The nanobody in this run covered a patch of strands on an endoglucanase from Acetivibrio cellulolyticus, along with a short helix and two loop residues at its edges. The patch mixed hydrophobic side chains with polar groups and accessible backbone. All structures and outcomes here were computed, not measured.

Target, possibly one domain of the enzyme: MQTGFNLSIDTVEGNPGSSVVVPVKLSGISKNGISTADFTVTYDATKLEYISGDAGSIVTNPGVNFGINKESDGKLKVLFLDYTMSTGYISTDGVFANLNFNIKSSAAIGSKAEVSISGTPTFGDSTLTPVVAKVTNGAVNLE

Starting nanobody: QVQLVESGGGLVQPGRSLRLSCAASGYTVRNYFNAWYRQAPGKQRELVASINTNDGTYYADSVKGRFTISRDNGKNTVYLQMNSLKPEDTAVYYCNVGLYKYWGQGTQVTVSS

Here is the predicted structure of the unmutated complex.
Amino acid sequence: MQTGFNLSIDTVEGNPGSSVVVPVKLSGISKNGISTADFTVTYDATKLEYISGDAGSIVTNPGVNFGINKESDGKLKVLFLDYTMSTGYISTDGVFANLNFNIKSSAAIGSKAEVSISGTPTFGDSTLTPVVAKVTNGAVNLE
Amino acid sequence: QVQLVESGGGLVQPGRSLRLSCAASGYTVRNYFNAWYRQAPGKQRELVASINTNDGTYYADSVKGRFTISRDNGKNTVYLQMNSLKPEDTAVYYCNVGLYKYWGQGTQVTVSS
């Protein structure tokens, strides 16, 4: 049986010297929703400078339940925790996070800056049962 | 391996203050959400305060304005400053990283005259 739950990072286009938004999406969320998420995003720091990460529209109570921390250049820890365990789980497919980058002016046109999930992402539903994600990595194509 | 050690509990009179500490090892407090829970005898464990990786905070209504969660990344420690303590604040206080994943042993706070 094909799993329904997906963690995907979009592939987008951008120009050296400009900024870009890279969406991170969840799809195939079951009726039990998503109550916990813990994953690491790696990005090509030779081409991208991380600005910030914003919670996507599917995230409940994001001022409390959501956070992104840059652990080092090229490495972001992304977390979601529904502390209520009942009313704050994510129940709708869509954008989970928007990653905002500057594209370095020195980055070569025609090249690709990868934006990938590092290691195994950890997700839990509202019963604290692990949910296995199929991962699709993304990139910024430089034009 | 992750270890959380709470300290700073005790017996105090109503209206006094205590500062709880949660010393962490095996992870970096800045990279995770941190929370304080409490559990009184015969009651369910309840969330008291949380702080996310972007310094966003939550406080239960029963403690808002009296308690403050904070962290010191240099000491890898999470704090709960508890002011204007009331008898109903009596409980074992636990620090937690992630939803239910890592817990300390707890520290007793008793507020009585």
């Amino acid at each position: 049986m094909q799993t329904g739950f997906n963690l995907s990072i979009d592939t987008v286009e951008g120009n050296p010297g400009s900024s870009v938004v890279v969406p991170v999406k969840l799809s195939g969320i079951s009726k039990n929703g998503i109550s916990t998420a813990d994953f690491t995003v790696t990005y090509d720091a030779t081409k991208l400078e991380y600005i910030s990460g914003d919670a996507g529209s599917i995230v409940t109570n994001p001022g409390v339940n959501f956070g992104i921390n840059k652990e080092s250049d090229g490495k972001l820890k992304v977390l979601f925790l529904d502390y209520t365990m009942s009313t704050g789980y994510i129940s709708t497919d869509g954008v989970f996070a928007n990653l905002n980058f500057n594209i370095k002016s020195s980055a070569a046109i025609g090249s690709k800056a990868e934006v990938s999930i590092s290691g195994t992402p950890t997700f839990g539903d509202s019963t604290l049962t692990p949910v296995v994600a199929k991962v699709t990595n993304g990139a910024v194509n430089l034009e | 391996q992750v270890q959380l050690v709470e300290s700073g509990g005790g017996l105090v009179q109503p209206g006094r203050s205590l500062r709880l500490s949660c010393a962490a090892s095996g992870y970096t407090v800045r990279n995770y959400f941190n929370a304080w829970y409490r559990q009184a005898p015969g009651k369910q464990r309840e969330l008291v305060a949380s702080i996310n990786t972007n310094d966003g905070t939550y406080y239960a209504d029963s403690v808002k304005g009296r308690f403050t969660i904070s962290r010191d990344n240099g000491k890898n420690t999470v704090y709960l400053q508890m002011n204007s303590l009331k008898p109903e604040d009596t409980a074992v206080y636990y620090c937690n990283v992630g939803l239910y994943k890592y817990w300390g042993q707890g520290t007793q706070v008793t507020v009585s005259s």

Numbering runs sequentially along each chain, without an antibody scheme. Every change was made in the binder, on the working design, meaning the best found up to then.

## Round 1: positions 50 and 99

Ser50 went to Leu and Leu99 to Lys. Both had rested against the target's Tyr83, and Leu99 also met its Thr36. One would expect this variant to bind much more weakly than the starting design. It could not be placed reliably on the target. Leucine may have crowded Tyr83, or lysine's charge may have suited the site poorly.

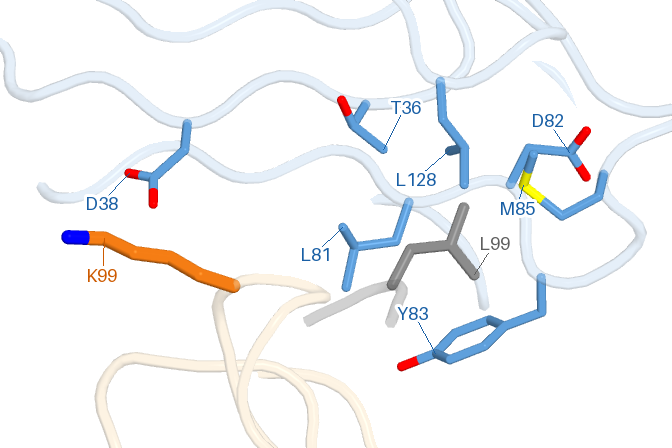
Leu99 to Lys, laid onto the earlier pose near Thr36, Leu81 and Tyr83, with the old side chain gray, the new one orange and target residues blue. Dashes in these pictures mark polar contacts in a single prediction; only those that persist from model to model count as bonds in the text.

## Round 2: positions 33 and 53

Phe33 went to Arg and Thr53 to Ser. In CDR1, Phe33 had lain across the target's Asn65 to Gly67, Leu79 to Leu81, and Tyr83. In CDR2, Thr53 had hydrogen-bonded to the target's Ile68 backbone and touched Asn69. The variant was predicted to be by far the weaker binder, with no dependable pose. Putting a charge on that largely hydrophobic floor seemed the likelier cause.

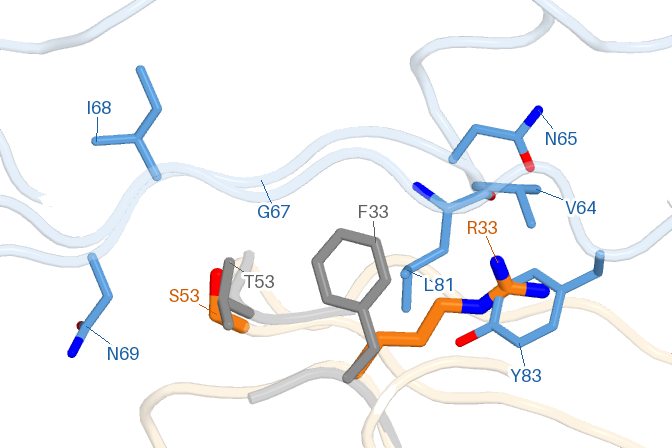
Phe33 to Arg and Thr53 to Ser, overlaid on the earlier pose by the target's Asn65, Ile68, Leu81 and Tyr83.

## Round 3: positions 31 and 50

Asn31 went to Tyr and Ser50 to Val. Asn31 had hydrogen-bonded to the target's Asn69 and touched Glu71, while Ser50 sat against Tyr83. Predicted affinity fell sharply, and the binding geometry became uncertain. As in round 1, a larger, nonpolar residue had replaced Ser50, so space beside Tyr83 may have been tight.

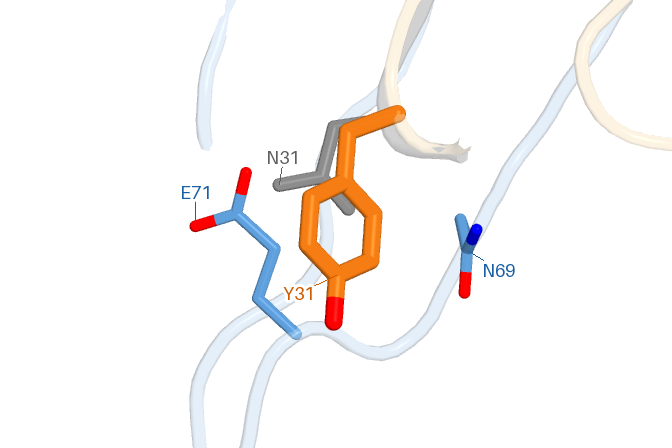
Asn31 to Tyr beside the target's Asn69 and Glu71.

## Round 4: positions 31 and 53

Asn31 went to Arg and Thr53 to Tyr, replacing the hydrogen-bond partners of the target's Asn69 and Ile68 backbone, respectively. One would expect far weaker binding from this pair. No convincing complex emerged. Arginine might in principle have paired with the target's Glu71, but tyrosine was probably too bulky for a position so close to the strand.

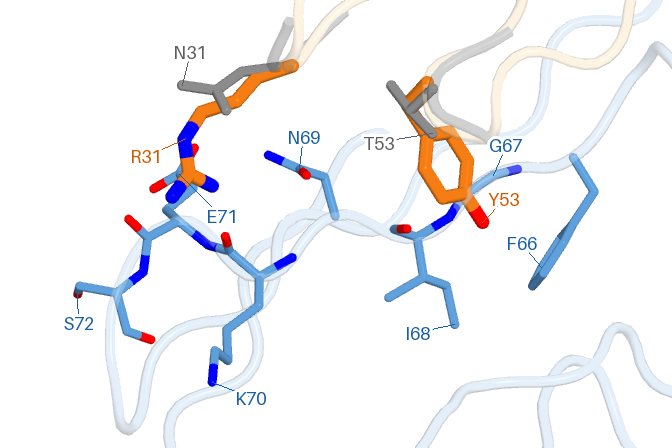
Thr53 to Tyr and Asn31 to Arg, superposed on the earlier pose along the target's Ile68, Asn69 and Glu71.

## Round 5: positions 31 and 58

Asn31 went to Trp and Tyr58 to Asn. The former had met the target's Asn69 and Glu71, the latter its helical Val64. This variant was modelled as the stronger binder and became the working design.

Trp31 gave up the hydrogen bond but lay against Asn69 and Glu71, and Asn58 still reached Val64. The binder's Thr53 switched its hydrogen bond from the Ile68 backbone to Asn69. The broad indole may have covered this polar stretch better, though the smaller residue at 58 could also have helped.

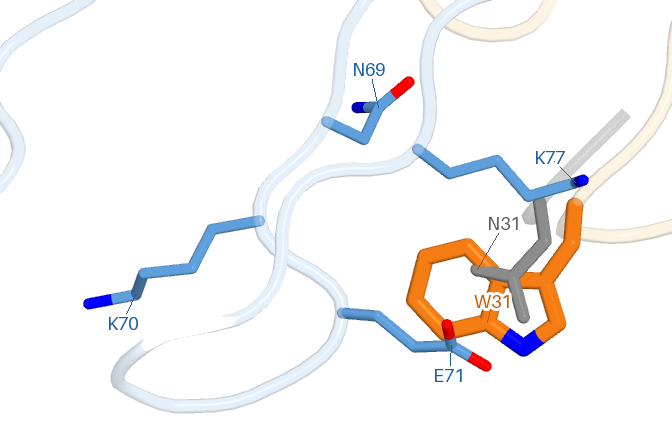
Asn31 to Trp against the target's Asn69, Lys70, Glu71 and Lys77.

## Round 6: positions 30 and 53

Arg30 went to Asp and Thr53 to Ile. Arg30 had only grazed the target's Asn69, to which Thr53 was hydrogen-bonded. Computed affinity dropped steeply.

Asp30 made no lasting contact, and Ile53 packed against the target's Gly67, Asn69 and Leu79 without the hydrogen bond. The binder's Asn34 and Tyr37 gained hydrogen bonds with Tyr83, and its Tyr100 reached Thr36, but Trp31 left Glu71 and Tyr32 left Lys77. The binder seemed to have shifted, with the new contacts failing to repay the losses.

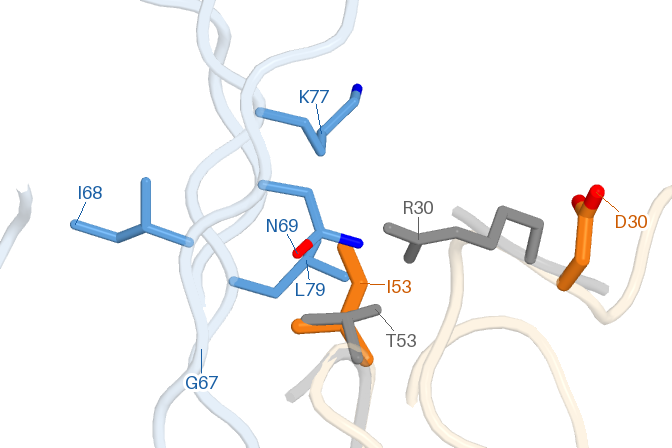
Thr53 to Ile and Arg30 to Asp near the target's Gly67, Asn69 and Leu79.

## Round 7: positions 30 and 99

Arg30 went to Ser and Leu99 to His. Arg30 had brushed the target's Asn69, and Leu99, in CDR3, now lay on Thr36 and Leu81. One would expect this variant to hold the target much less tightly than the working design. Its placement was unresolved. A rigid ring may have fitted poorly at 99, though losing the arginine could also have mattered.

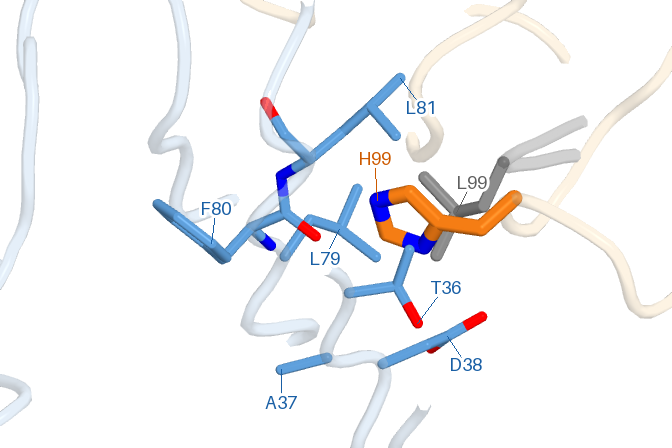
Leu99 to His beside the target's Thr36, Asp38 and Leu81.

## Round 8: positions 33 and 99

Phe33 went to Trp and Leu99 to Phe, enlarging two residues that both touched the target's Leu81. The result was predicted to be a much weaker binder, without a trustworthy pose. Both positions stayed hydrophobic, so crowding was a plausible explanation.

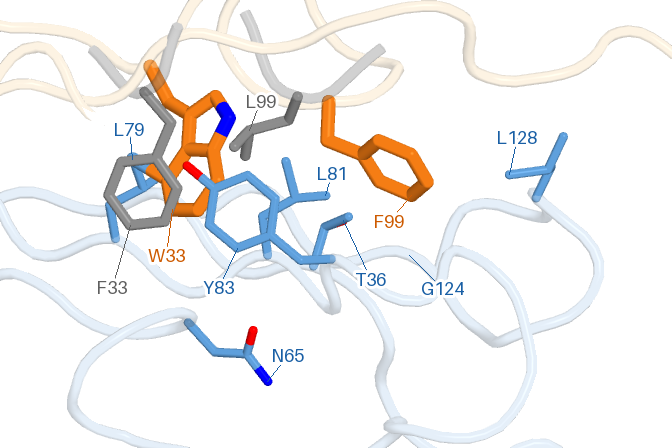
Phe33 to Trp and Leu99 to Phe around the target's Thr36, Leu79, Leu81 and Tyr83.

## Round 9: positions 53 and 56

Thr53 went to Asn and Gly56 to Tyr. Thr53 had hydrogen-bonded to the target's Asn69, and Gly56 had skimmed Gly63. Modelled affinity decreased greatly, and no orientation was well supported. Asparagine can still hydrogen-bond, but with a different reach, and replacing glycine may have strained the CDR2 turn.

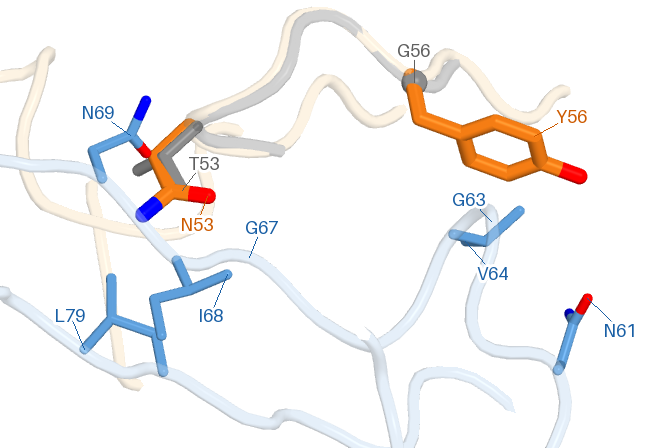
Thr53 to Asn and Gly56 to Tyr, set onto the earlier pose by the target's Gly63, Val64 and Asn69.

## Round 10: positions 33 and 54

Phe33 went to Met and Asn54 to Arg. Phe33 had covered the floor around the target's Leu79 and Leu81, and Asn54 had hydrogen-bonded to the Ile68 backbone. One would expect binding to weaken considerably. The variant found no reliable position. Methionine lacks a flat ring, and arginine was probably too long to preserve the backbone bond.

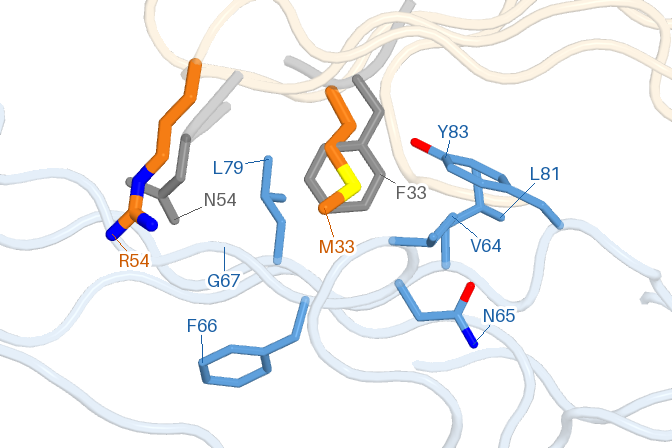
Phe33 to Met and Asn54 to Arg near the target's Phe66, Gly67, Leu79 and Leu81.

## Round 11: positions 99 and 101

Leu99 and Lys101 both went to Glu. Leu99 had touched the target's Thr36 and Leu81, whereas Lys101 had no consistent partner. This variant was predicted to be the stronger binder, and both changes entered the working design.

Glu99 kept only Thr36, and Glu101 remained unengaged. Elsewhere, the binder's Arg30 and the backbone of its Thr53 gained hydrogen bonds to the target's Asn69. The more negative CDR3 may have let the binder settle differently, but the glutamates' own contacts did not explain the gain.

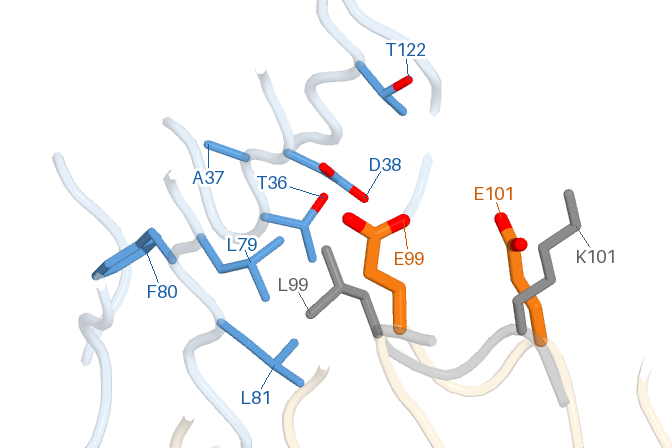
Leu99 to Glu and Lys101 to Glu near the target's Thr36, Asp38 and Leu81.

## Round 12: positions 31 and 99

Trp31 went back to Asn and Glu99 to Ala. Trp31 had by now spread over the target's Asn69, Lys70, Glu71 and Lys77, and Glu99 touched Thr36. Predicted affinity fell a long way, leaving no credible pose. Shrinking both side chains probably removed support from two separate parts of the interface.

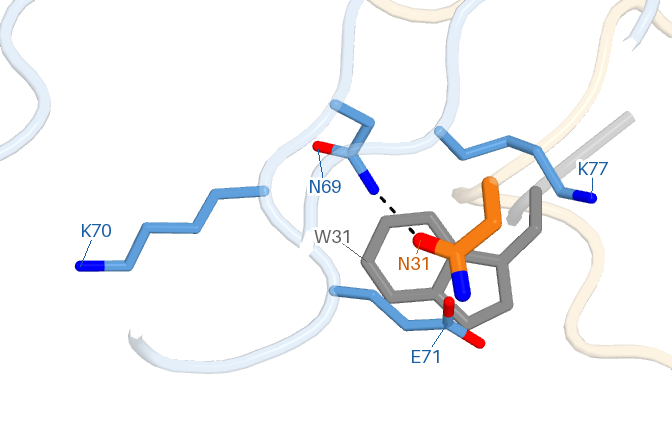
Trp31 to Asn by the target's Asn69, Lys70, Glu71 and Lys77.

## Round 13: positions 31 and 99

Trp31 again went to Asn, this time with Glu99 to Ile, replacing the same contacts around the target's Glu71 and at Thr36. One would expect much weaker binding than from the working design.

Asn31 recovered its hydrogen bond to the target's Asn69 and touched Glu71, while Ile99 met Thr36 and Leu81. However, the binder's Thr53 and Asn54 lost their hydrogen bonds to Asn69. This suggested that the CDR2 network depended on Trp31, Glu99 or both, and that regaining Leu81 was no substitute.

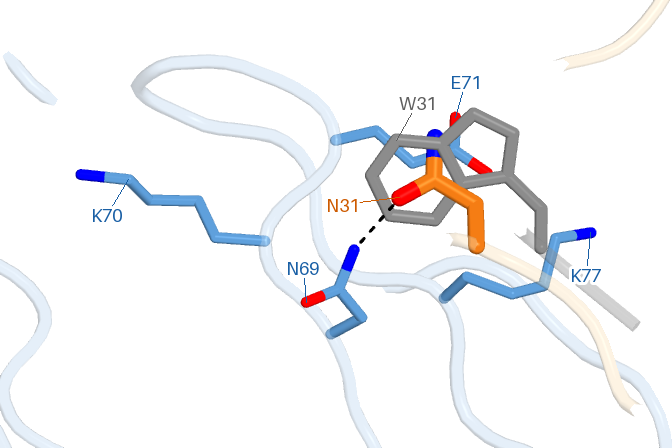
Trp31 to Asn facing the target's Asn69, Glu71 and Lys77.

## Round 14: positions 33 and 57

Phe33 went to Lys and Thr57 to Asn. Phe33 had spanned the target's Gly67, Leu79, Leu81 and their neighbours, while Thr57 made only glancing contact with Val64. The variant was computed to be a far weaker binder and could not be positioned with confidence. As with arginine, burying a charge at 33 was the likely problem.

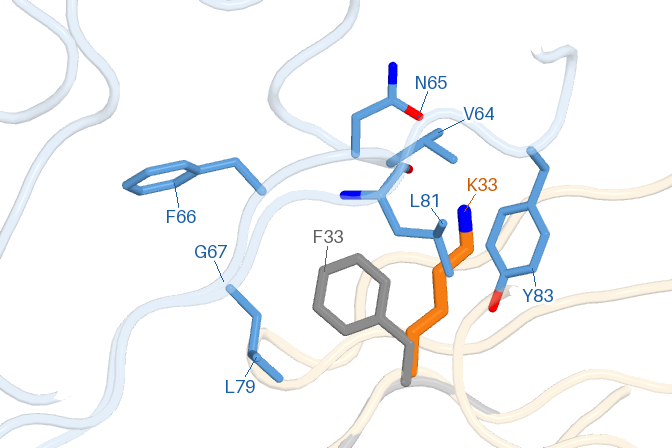
Phe33 to Lys, laid onto the earlier pose over the target's Gly67, Leu79, Leu81 and Tyr83.

## Round 15: positions 30 and 33

Arg30 went to Ala and Phe33 to Leu. Arg30 had been hydrogen-bonded to the target's Asn69, and Phe33 had covered the hydrophobic floor. Expected affinity declined steeply, and the pose was indeterminate. Alanine could not make the side-chain bond, and branched leucine probably covered the floor less well than a ring.

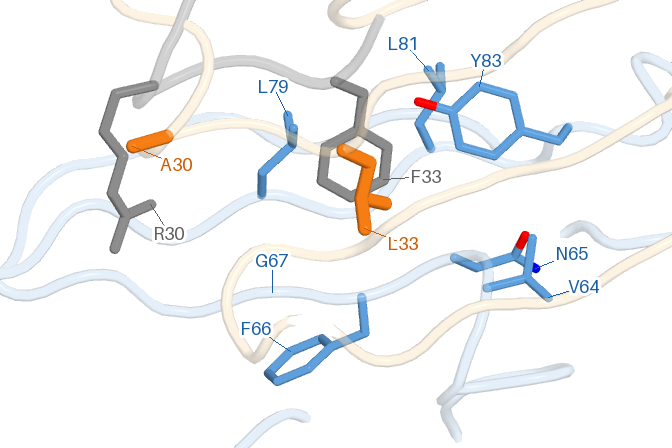
Phe33 to Leu and Arg30 to Ala, with the target's Phe66, Leu79, Leu81 and Tyr83.

## Round 16: positions 56 and 100

Gly56 went to Asp and Tyr100 to Phe. Gly56 had lightly touched the target's Gly63, and Tyr100 had leaned on Leu128. One would expect a large loss of binding strength. No well-defined complex was obtained. Phenylalanine kept the ring, so suspicion fell on losing glycine, as in round 9, though the tyrosine hydroxyl may have mattered too.

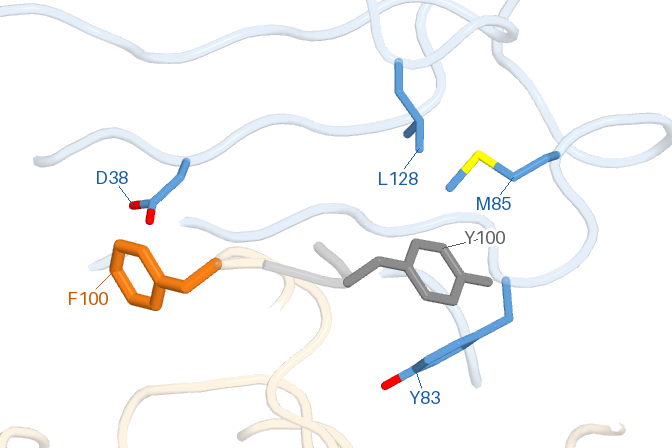
Tyr100 to Phe, overlaid on the earlier pose near the target's Tyr83, Met85 and Leu128.

## Round 17: positions 30 and 33

Arg30 went to Tyr and Phe33 to Glu, replacing a hydrogen-bond partner of the target's Asn69 and the ring over Leu79 and Leu81. This was predicted to be much the weaker binder, with no reliable placement. A carboxylate probably suited the hydrophobic floor no better than the positive charges had.

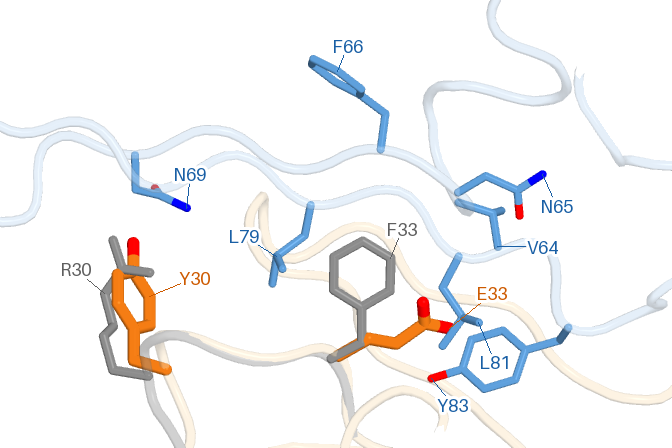
Phe33 to Glu and Arg30 to Tyr, superposed on the earlier pose by the target's Asn69, Leu79, Leu81 and Tyr83.

## The resulting design and its target

The best design was that of round 11, carrying Asn31 to Trp, Tyr58 to Asn, Leu99 to Glu and Lys101 to Glu. It was predicted to bind far better than the start, although confidence in its interface was only moderate.

Final nanobody: QVQLVESGGGLVQPGRSLRLSCAASGYTVRWYFNAWYRQAPGKQRELVASINTNDGTNYADSVKGRFTISRDNGKNTVYLQMNSLKPEDTAVYYCNVGEYEYWGQGTQVTVSS

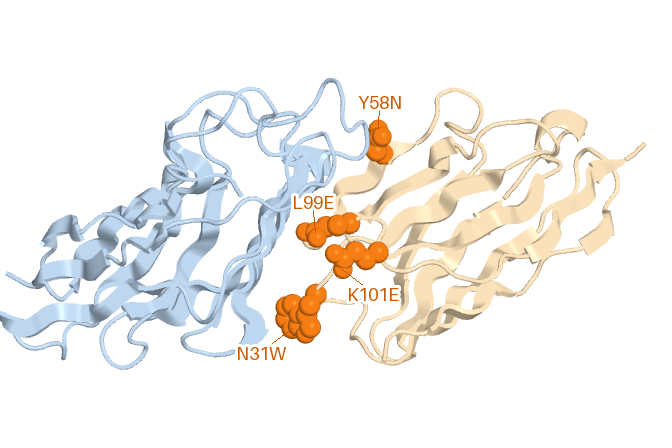
The whole final complex, with the target pale blue, the binder pale orange and the side chains that differ from the start as orange spheres.

Changes always came in pairs, so single-position preferences remain inferences. The predictions favored phenylalanine at binder position 33, over the target's Gly67, Leu79, Leu81 and Tyr83. They also favored hydrogen bonding along the target's Gly63 to Asn69, with binder Asn52 and Asn54 engaging the backbone and Arg30, Thr53 and Asn54 converging on Asn69. Around these, they favored a broad Trp31 reaching the target's Glu71 and Lys77, a small Ser50 against Tyr83, Asn58 by Val64, Tyr100 on Leu128, and glutamates at 99 and 101, whose role was unexplained.

On this evidence, the things to avoid are charged, aliphatic or larger residues at binder position 33, extra bulk at 50, lysine or rings at 99, replacement of Gly56, and any loss of the hydrogen-bonding side chains around the target's Asn69.